# Reshaping a nanobody against a TfoX N-terminal domain

A phenylalanine sits on a strand of our target, a bacterial TfoX N-terminal domain-containing protein, and offers its ring to the nanobody we will follow. Every structure and binding effect here is a computed prediction, with no laboratory measurement behind it.

Target sequence: MPNIEAVWARIQEHESEEFHQIRGKAFHYGMFGGSIALSTTNQQIAKSDFEKALERVPLRNTVPVQDLRGPSYIYAILMDKRIRQNDW

Starting nanobody: QVQLVESGGGSVQAGGSLRLSCAASGQTLFNYSIGWFRQAPGKEREGVAALITFLGRAYYADSVKGRFTVSLDNAKNTVYLQMNSLKPEDTALYYCAAVRRGRETSLSESDYAYWGQGTQVTVSA

The predicted pose of the binder on its target:
């Protein structure tokens, strides 16, 4: 299981690429201030939120991360094959 | 390698406006995030504004929110910093800086790899 630093590097590498929420809505993200900025909202999601979510992978849906900021985006990013890379 | 050249600095009275330019060559700024920084005499260099170019998303230091606006002109490969309602405390050497897409970006100078030489802004009371 890769640590948050390794996973964050994967998230950085795929900045600006298209991702999809569980219901299919497309979005992009950019890296800013130890967080991601999102194309669809002014909300930012911190690296620490991803670290907490990483303890809960694999995610069947967004429910296991509903206590975190941006659960639909966390799900979409962590469960994308470019990010999970078969590690969870 | 991207090369950055700032221009548009000068002297202005308090309440006035200036527009700074950061012209890039060698690479398109769409592949970079851009920051504006300033250093007043005797102070550390501080972040003023940042732009995530591909999102069109801008961020500002609290001291300049509502007065400064950052923008990109893709055709001219140039980022602008529009500075309105200038105050004497805005007096500083202003720098633009860039970092490749896929890296951390913030208002922290340590995140930026490419720097211009700066343009002086002087605001008199």

We number sequentially along each chain, without an antibody numbering scheme. That ring is the target's Phe32, and the nanobody meets it from both CDR2 and CDR3. CDR2 also reaches the neighbouring strand around target Ala37, while CDR3 hydrogen-bonds to target Trp8 and Gln12, on a helix, and Glu15, in a loop. Each variant is built on the current lead and compared with it, beginning with the starting design.

## 1. p.Tyr59Lys/p.Glu104Val

We begin with p.Tyr59Lys/p.Glu104Val, and predicted affinity is much lower. In the lead, CDR2's Tyr59 rests on target Phe32 and hydrogen-bonds to Gln44, while CDR3's Glu104 bonds to target Trp8, Gln12 and the Gly34 backbone. Lysine has no ring, and valine has no polar side chain. The variant has no reliable pose, and either swap could be responsible.

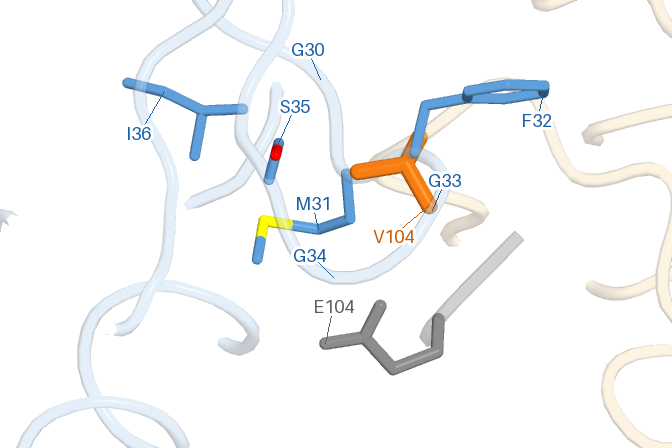
The p.Glu104Val swap is laid onto the earlier pose near target Met31 to Ser35, with the old side chain gray, the new one orange and target residues blue. Dashes in these pictures mark polar contacts in a single prediction; the text follows the consensus of the predictions, so the two can differ.

## 2. p.Arg101Lys

With p.Arg101Lys, predicted affinity is higher. In CDR3, arginine only grazes target Glu15 and Ser16, whereas lysine lies against Glu15 and hydrogen-bonds to Ser16. The slimmer side chain may fit this loop better while keeping a positive charge near the glutamate. Contacts elsewhere shift both ways, and this becomes the current lead.

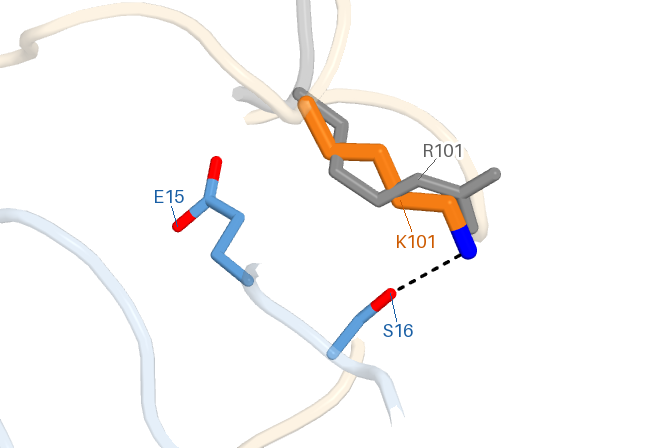
The p.Arg101Lys swap is shown beside target Glu15 and Ser16.

## 3. p.Gly102Tyr

Next door, p.Gly102Tyr gives much lower predicted affinity. The nanobody's Gly102 hydrogen-bonds through its backbone to target Glu15. With tyrosine there is no dependable pose, so we can only infer that this close approach suits glycine's small size or backbone flexibility.

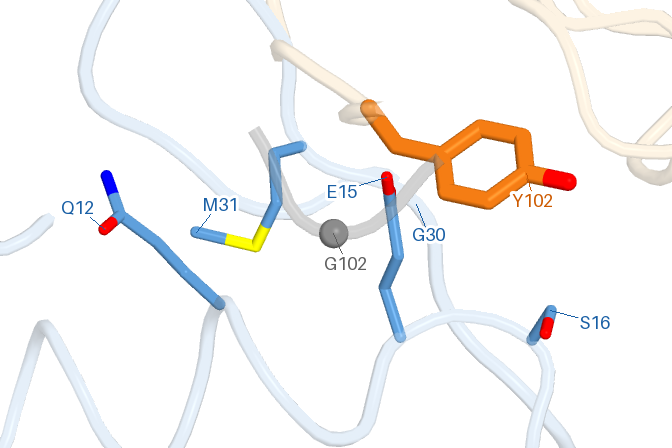
The p.Gly102Tyr swap is laid onto the earlier pose near target Gln12, Glu15 and Met31.

## 4. p.Tyr59Gly/p.Arg103Lys

Predicted affinity is far lower for p.Tyr59Gly/p.Arg103Lys. Without its ring, nanobody position 59 hardly reaches target Phe32. Position 103 in CDR3 just brushes target Glu15 and Met31 with either side chain, and the nanobody's Glu104 loses its bond to Gln12. The missing ring is a plausible cause, though this pair cannot establish that.

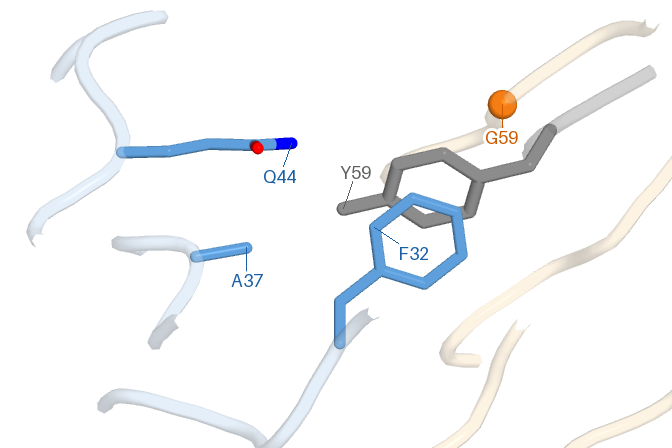
The p.Tyr59Gly swap is shown with target Phe32, Ala37 and Gln44.

## 5. p.Tyr59Leu

Now take p.Tyr59Leu alone: predicted affinity is much lower. The nanobody's contact with target Phe32 passes from a flat ring to a branched aliphatic group, and no trustworthy pose emerges. Being hydrophobic is apparently not enough here.

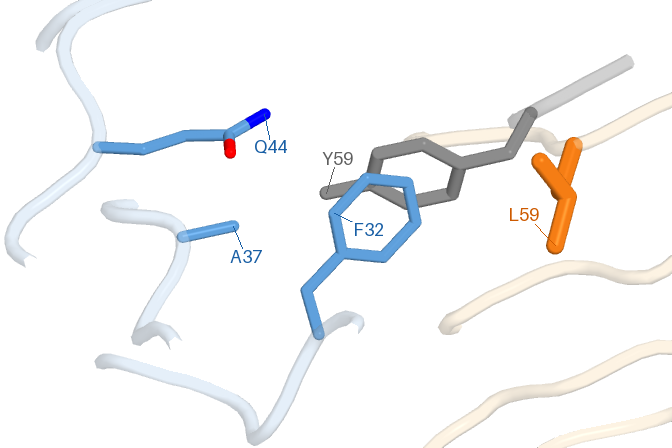
The p.Tyr59Leu swap is shown near target Phe32, Ala37 and Gln44.

## 6. p.Gly102Ala

For p.Gly102Ala, predicted affinity is far lower. We add only a methyl group where the CDR3 backbone bonds to target Glu15, yet the pose becomes uncertain. That suggests very little room, or a backbone shape that favors glycine.

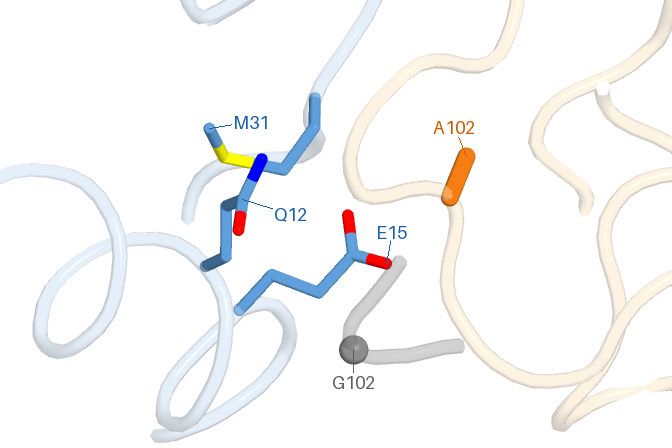
The p.Gly102Ala swap is laid onto the earlier pose near target Gln12, Glu15 and Met31.

## 7. p.Thr105Val/p.Leu107Phe

The CDR3 pair p.Thr105Val/p.Leu107Phe brings higher predicted affinity. Like threonine, Val105 rests on target Phe32 and pairs backbone to backbone with Gly33, but it adds a backbone bond to Met31. Phe107 packs against target Phe32, which leucine scarcely reached. More nonpolar surface around that ring probably helps, although we cannot divide the credit.

Elsewhere, the backbones of nanobody Arg103 and Glu104 gain bonds to target Glu15 and Gln12, respectively, while Lys101 lets go of Glu15 and Ser16. We carry both swaps forward.

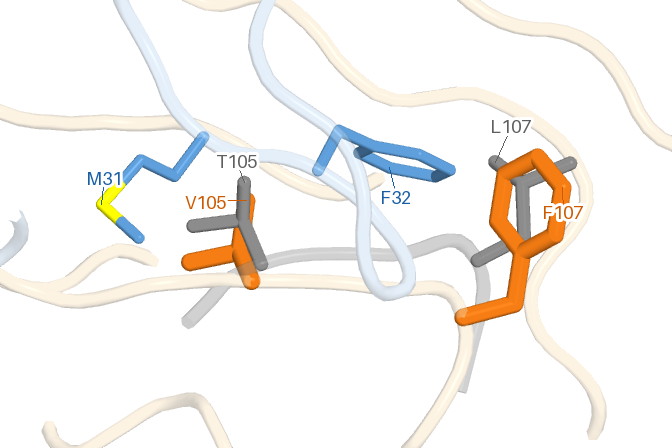
The p.Thr105Val/p.Leu107Phe swaps are shown with target Met31 and Phe32.

## 8. p.Arg103Lys

On its own, p.Arg103Lys leaves predicted affinity essentially unchanged. Both nanobody residues bond to target Glu15 through the backbone, so the exchange plausibly matters little. This points toward the tyrosine's removal as the problem in variant 4, though the lead has changed since. We keep arginine.

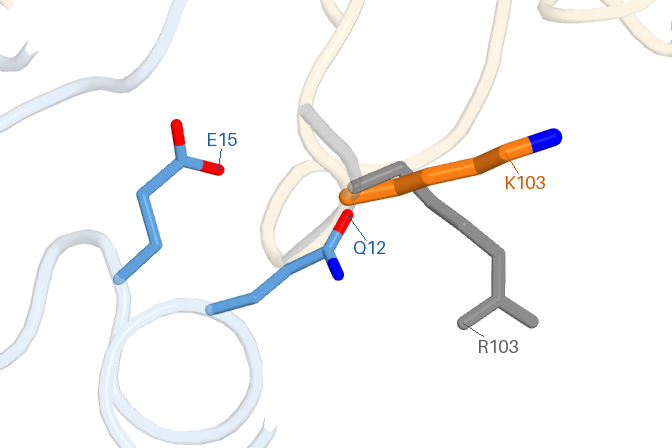
The p.Arg103Lys swap is shown beside target Gln12 and Glu15.

## 9. p.Phe54Val/p.Leu55Trp

In CDR2, p.Phe54Val/p.Leu55Trp makes predicted affinity much lower. The lead's Phe54 covers target Glu15, Ser16 and Gly30, and its Leu55 lies against target His28, Tyr29, Ala37 and Ser39. Shrinking one could leave a gap, and enlarging the other could cause crowding. Without a reliable pose or separate swaps, we cannot tell.

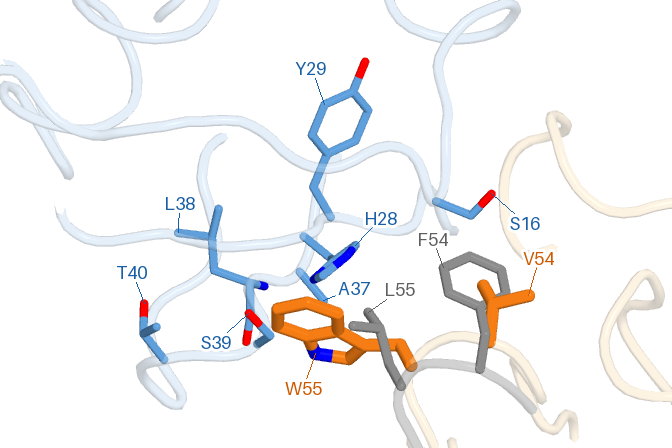
The p.Phe54Val/p.Leu55Trp swaps are laid onto the earlier pose near target Ser16, His28, Tyr29, Ala37 and Ser39.

## 10. p.Arg57Lys/p.Phe107Asn

Predicted affinity is much lower with p.Arg57Lys/p.Phe107Asn. CDR2's Arg57 lies on target Ala37 and bonds to the backbone of Leu38 and Thr41. Lysine keeps the charge but lacks arginine's broad hydrogen-bonding head, while asparagine replaces the nanobody's ring at target Phe32 with a small polar group. Either could hurt, and the modelled pose is too uncertain to say more.

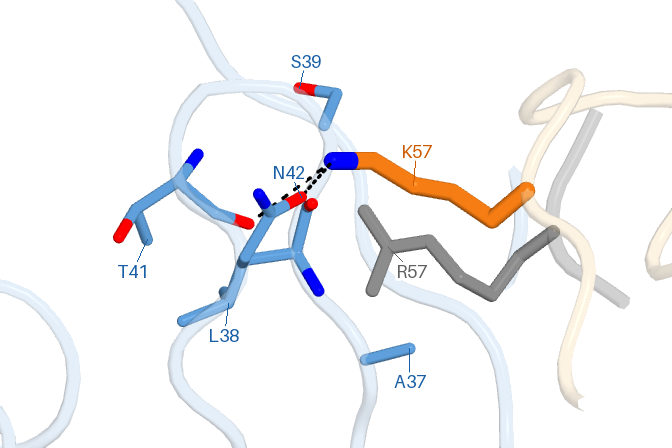
The p.Arg57Lys swap is shown near target Ala37, Leu38 and Thr41.

## 11. p.Tyr59Val

With p.Tyr59Val, we get far lower predicted affinity. Valine still contacts target Phe32, but CDR2's contacts rearrange, and the nanobody's Gly102 loses its bond to target Glu15. Perhaps tyrosine's broad ring helps seat the whole interface in a way that neither valine nor leucine can.

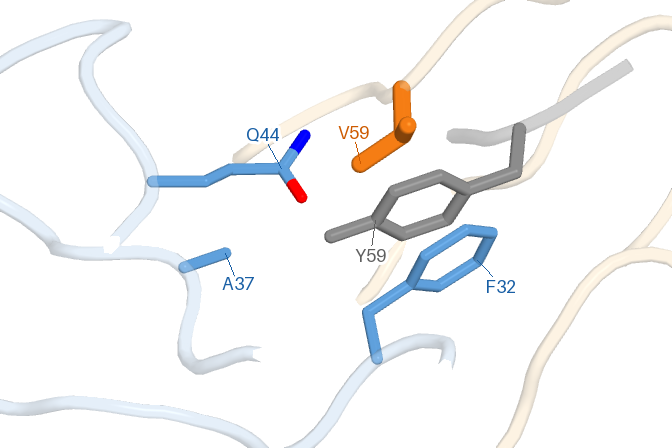
The p.Tyr59Val swap is shown with target Phe32, Ala37 and Gln44.

## 12. p.Tyr59Trp/p.Gly102Ile

The combination p.Tyr59Trp/p.Gly102Ile has much lower predicted affinity. It enlarges the nanobody's ring at target Phe32 and adds bulk beside target Glu15, and no convincing pose results. Given what alanine does at position 102, isoleucine could explain this alone, so tryptophan's effect remains unknown.

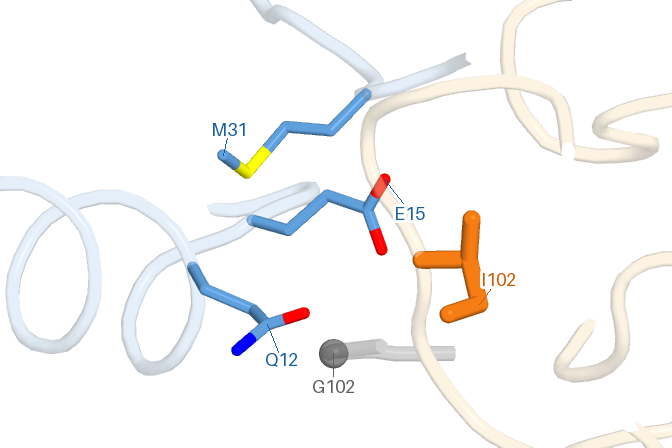
The p.Gly102Ile swap is laid onto the earlier pose near target Gln12, Glu15 and Met31.

## 13. p.Glu104Thr

Predicted affinity comes out far lower for p.Glu104Thr. The nanobody's glutamate bonds to target Trp8 and the Gly34 backbone, and its own backbone bonds to Gln12. Threonine loses all of these, merely resting on target Met31 and Gly33. New bonds from nanobody Arg57 do not make up the difference. The site seems to need glutamate's reach and carboxylate, which valine also lacks.

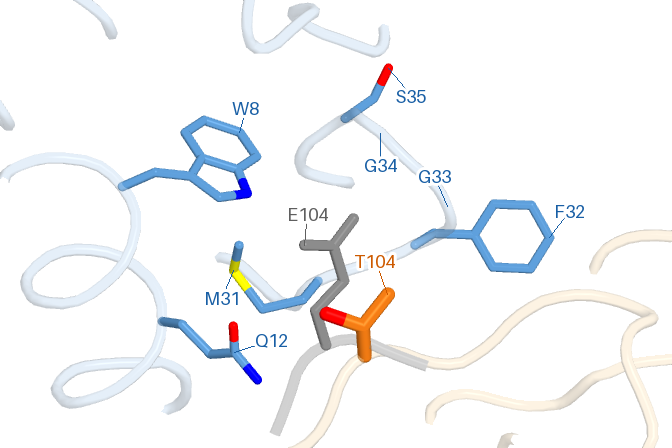
The p.Glu104Thr swap is shown among target Trp8, Gln12, Met31, Gly33 and Gly34.

## 14. p.Ile52Leu

In CDR2, p.Ile52Leu yields higher predicted affinity. Both isomers sit on target Gly30, but now the backbone of nanobody Phe54 bonds to target His28, and Lys101 regains its bond to target Ser16. Moving the side chain's branch outward may let the loops settle more closely. This becomes the current lead.

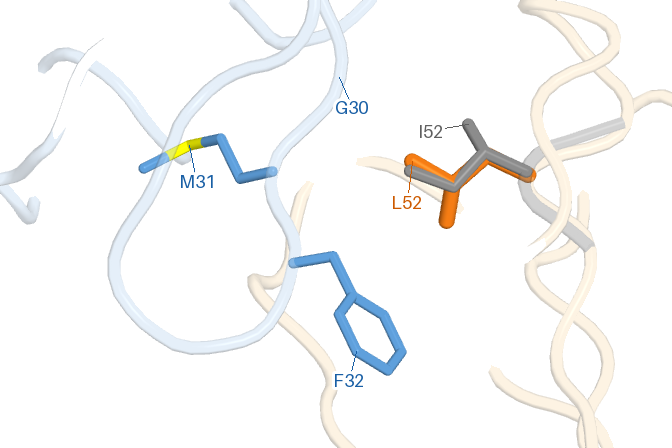
The p.Ile52Leu swap is shown against target Gly30, Met31 and Phe32.

## 15. p.Gly102Ser/p.Phe107Leu

For p.Gly102Ser/p.Phe107Leu, predicted affinity is much lower. The nanobody's Ser102 keeps the backbone bond to target Glu15, and Leu107 still packs on target Phe32, so the contacts do not explain the result. Strain at the former glycine or loss of the ring could each contribute.

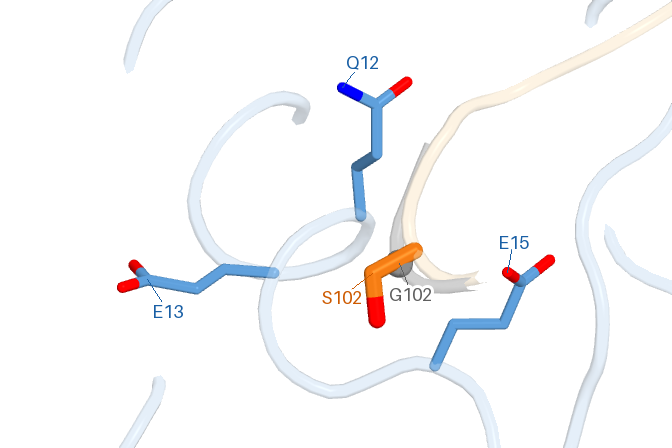
The p.Gly102Ser swap is shown near target Gln12, Glu13 and Glu15.

## 16. p.Leu52Met

With p.Leu52Met, predicted affinity is lower. This CDR2 position touches target Gly30 either way, so the contacts offer no clear reason. Leucine's shape may simply fit better than flexible methionine or beta-branched isoleucine. We keep leucine.

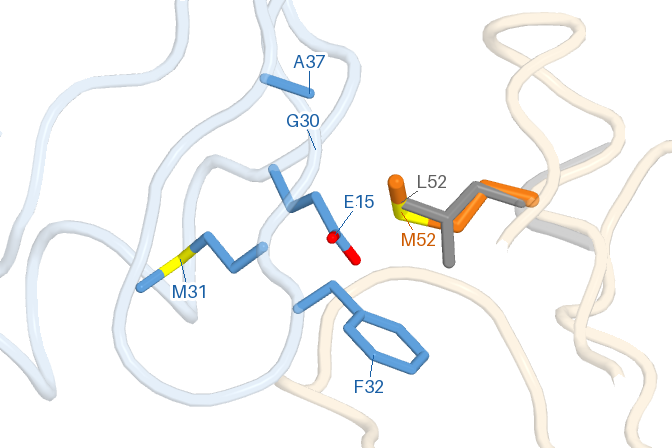
The p.Leu52Met swap is shown near target Glu15, Gly30 and Phe32.

## What this target wants

The best design is variant 14, carrying p.Ile52Leu/p.Arg101Lys/p.Thr105Val/p.Leu107Phe. Its predicted affinity is much higher than the starting design's, and its interface is modelled with confidence.

Final nanobody: QVQLVESGGGSVQAGGSLRLSCAASGQTLFNYSIGWFRQAPGKEREGVAALLTFLGRAYYADSVKGRFTVSLDNAKNTVYLQMNSLKPEDTALYYCAAVRKGREVSFSESDYAYWGQGTQVTVSA

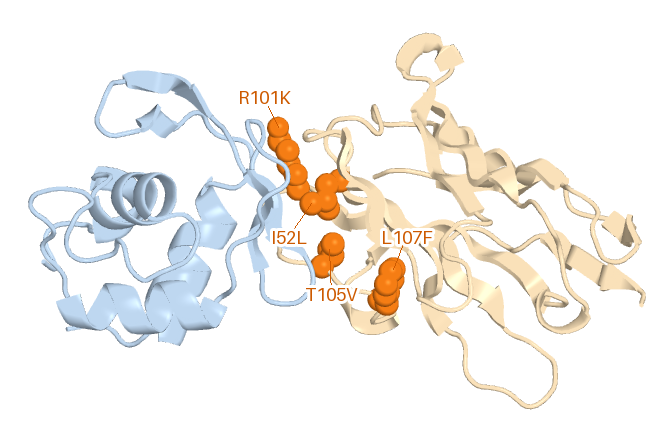
The whole final complex shows the target in pale blue, the nanobody in pale orange and the side chains that differ from the start as orange spheres.

The predictions favor surrounding target Phe32 with aromatic and nonpolar nanobody side chains: Tyr59, along with Val105 and Phe107, which gain as a pair. Over target Gly30, they prefer leucine at position 52. The nanobody's Phe54, Leu55 and Arg57 extend the interface along the strands and adjoining loops, though none is tested alone.

On the polar side, the predictions favor Glu104 reaching target Trp8 and Gly34, Lys101 beside target Ser16, and Gly102 against target Glu15. Nanobody position 103 accepts either arginine or lysine. They argue against adding a side chain at 102, shortening and neutralizing 104, or trading the ring at 59 for an aliphatic group. Here the predicted gains come from conservative swaps that refine the fit around those anchors.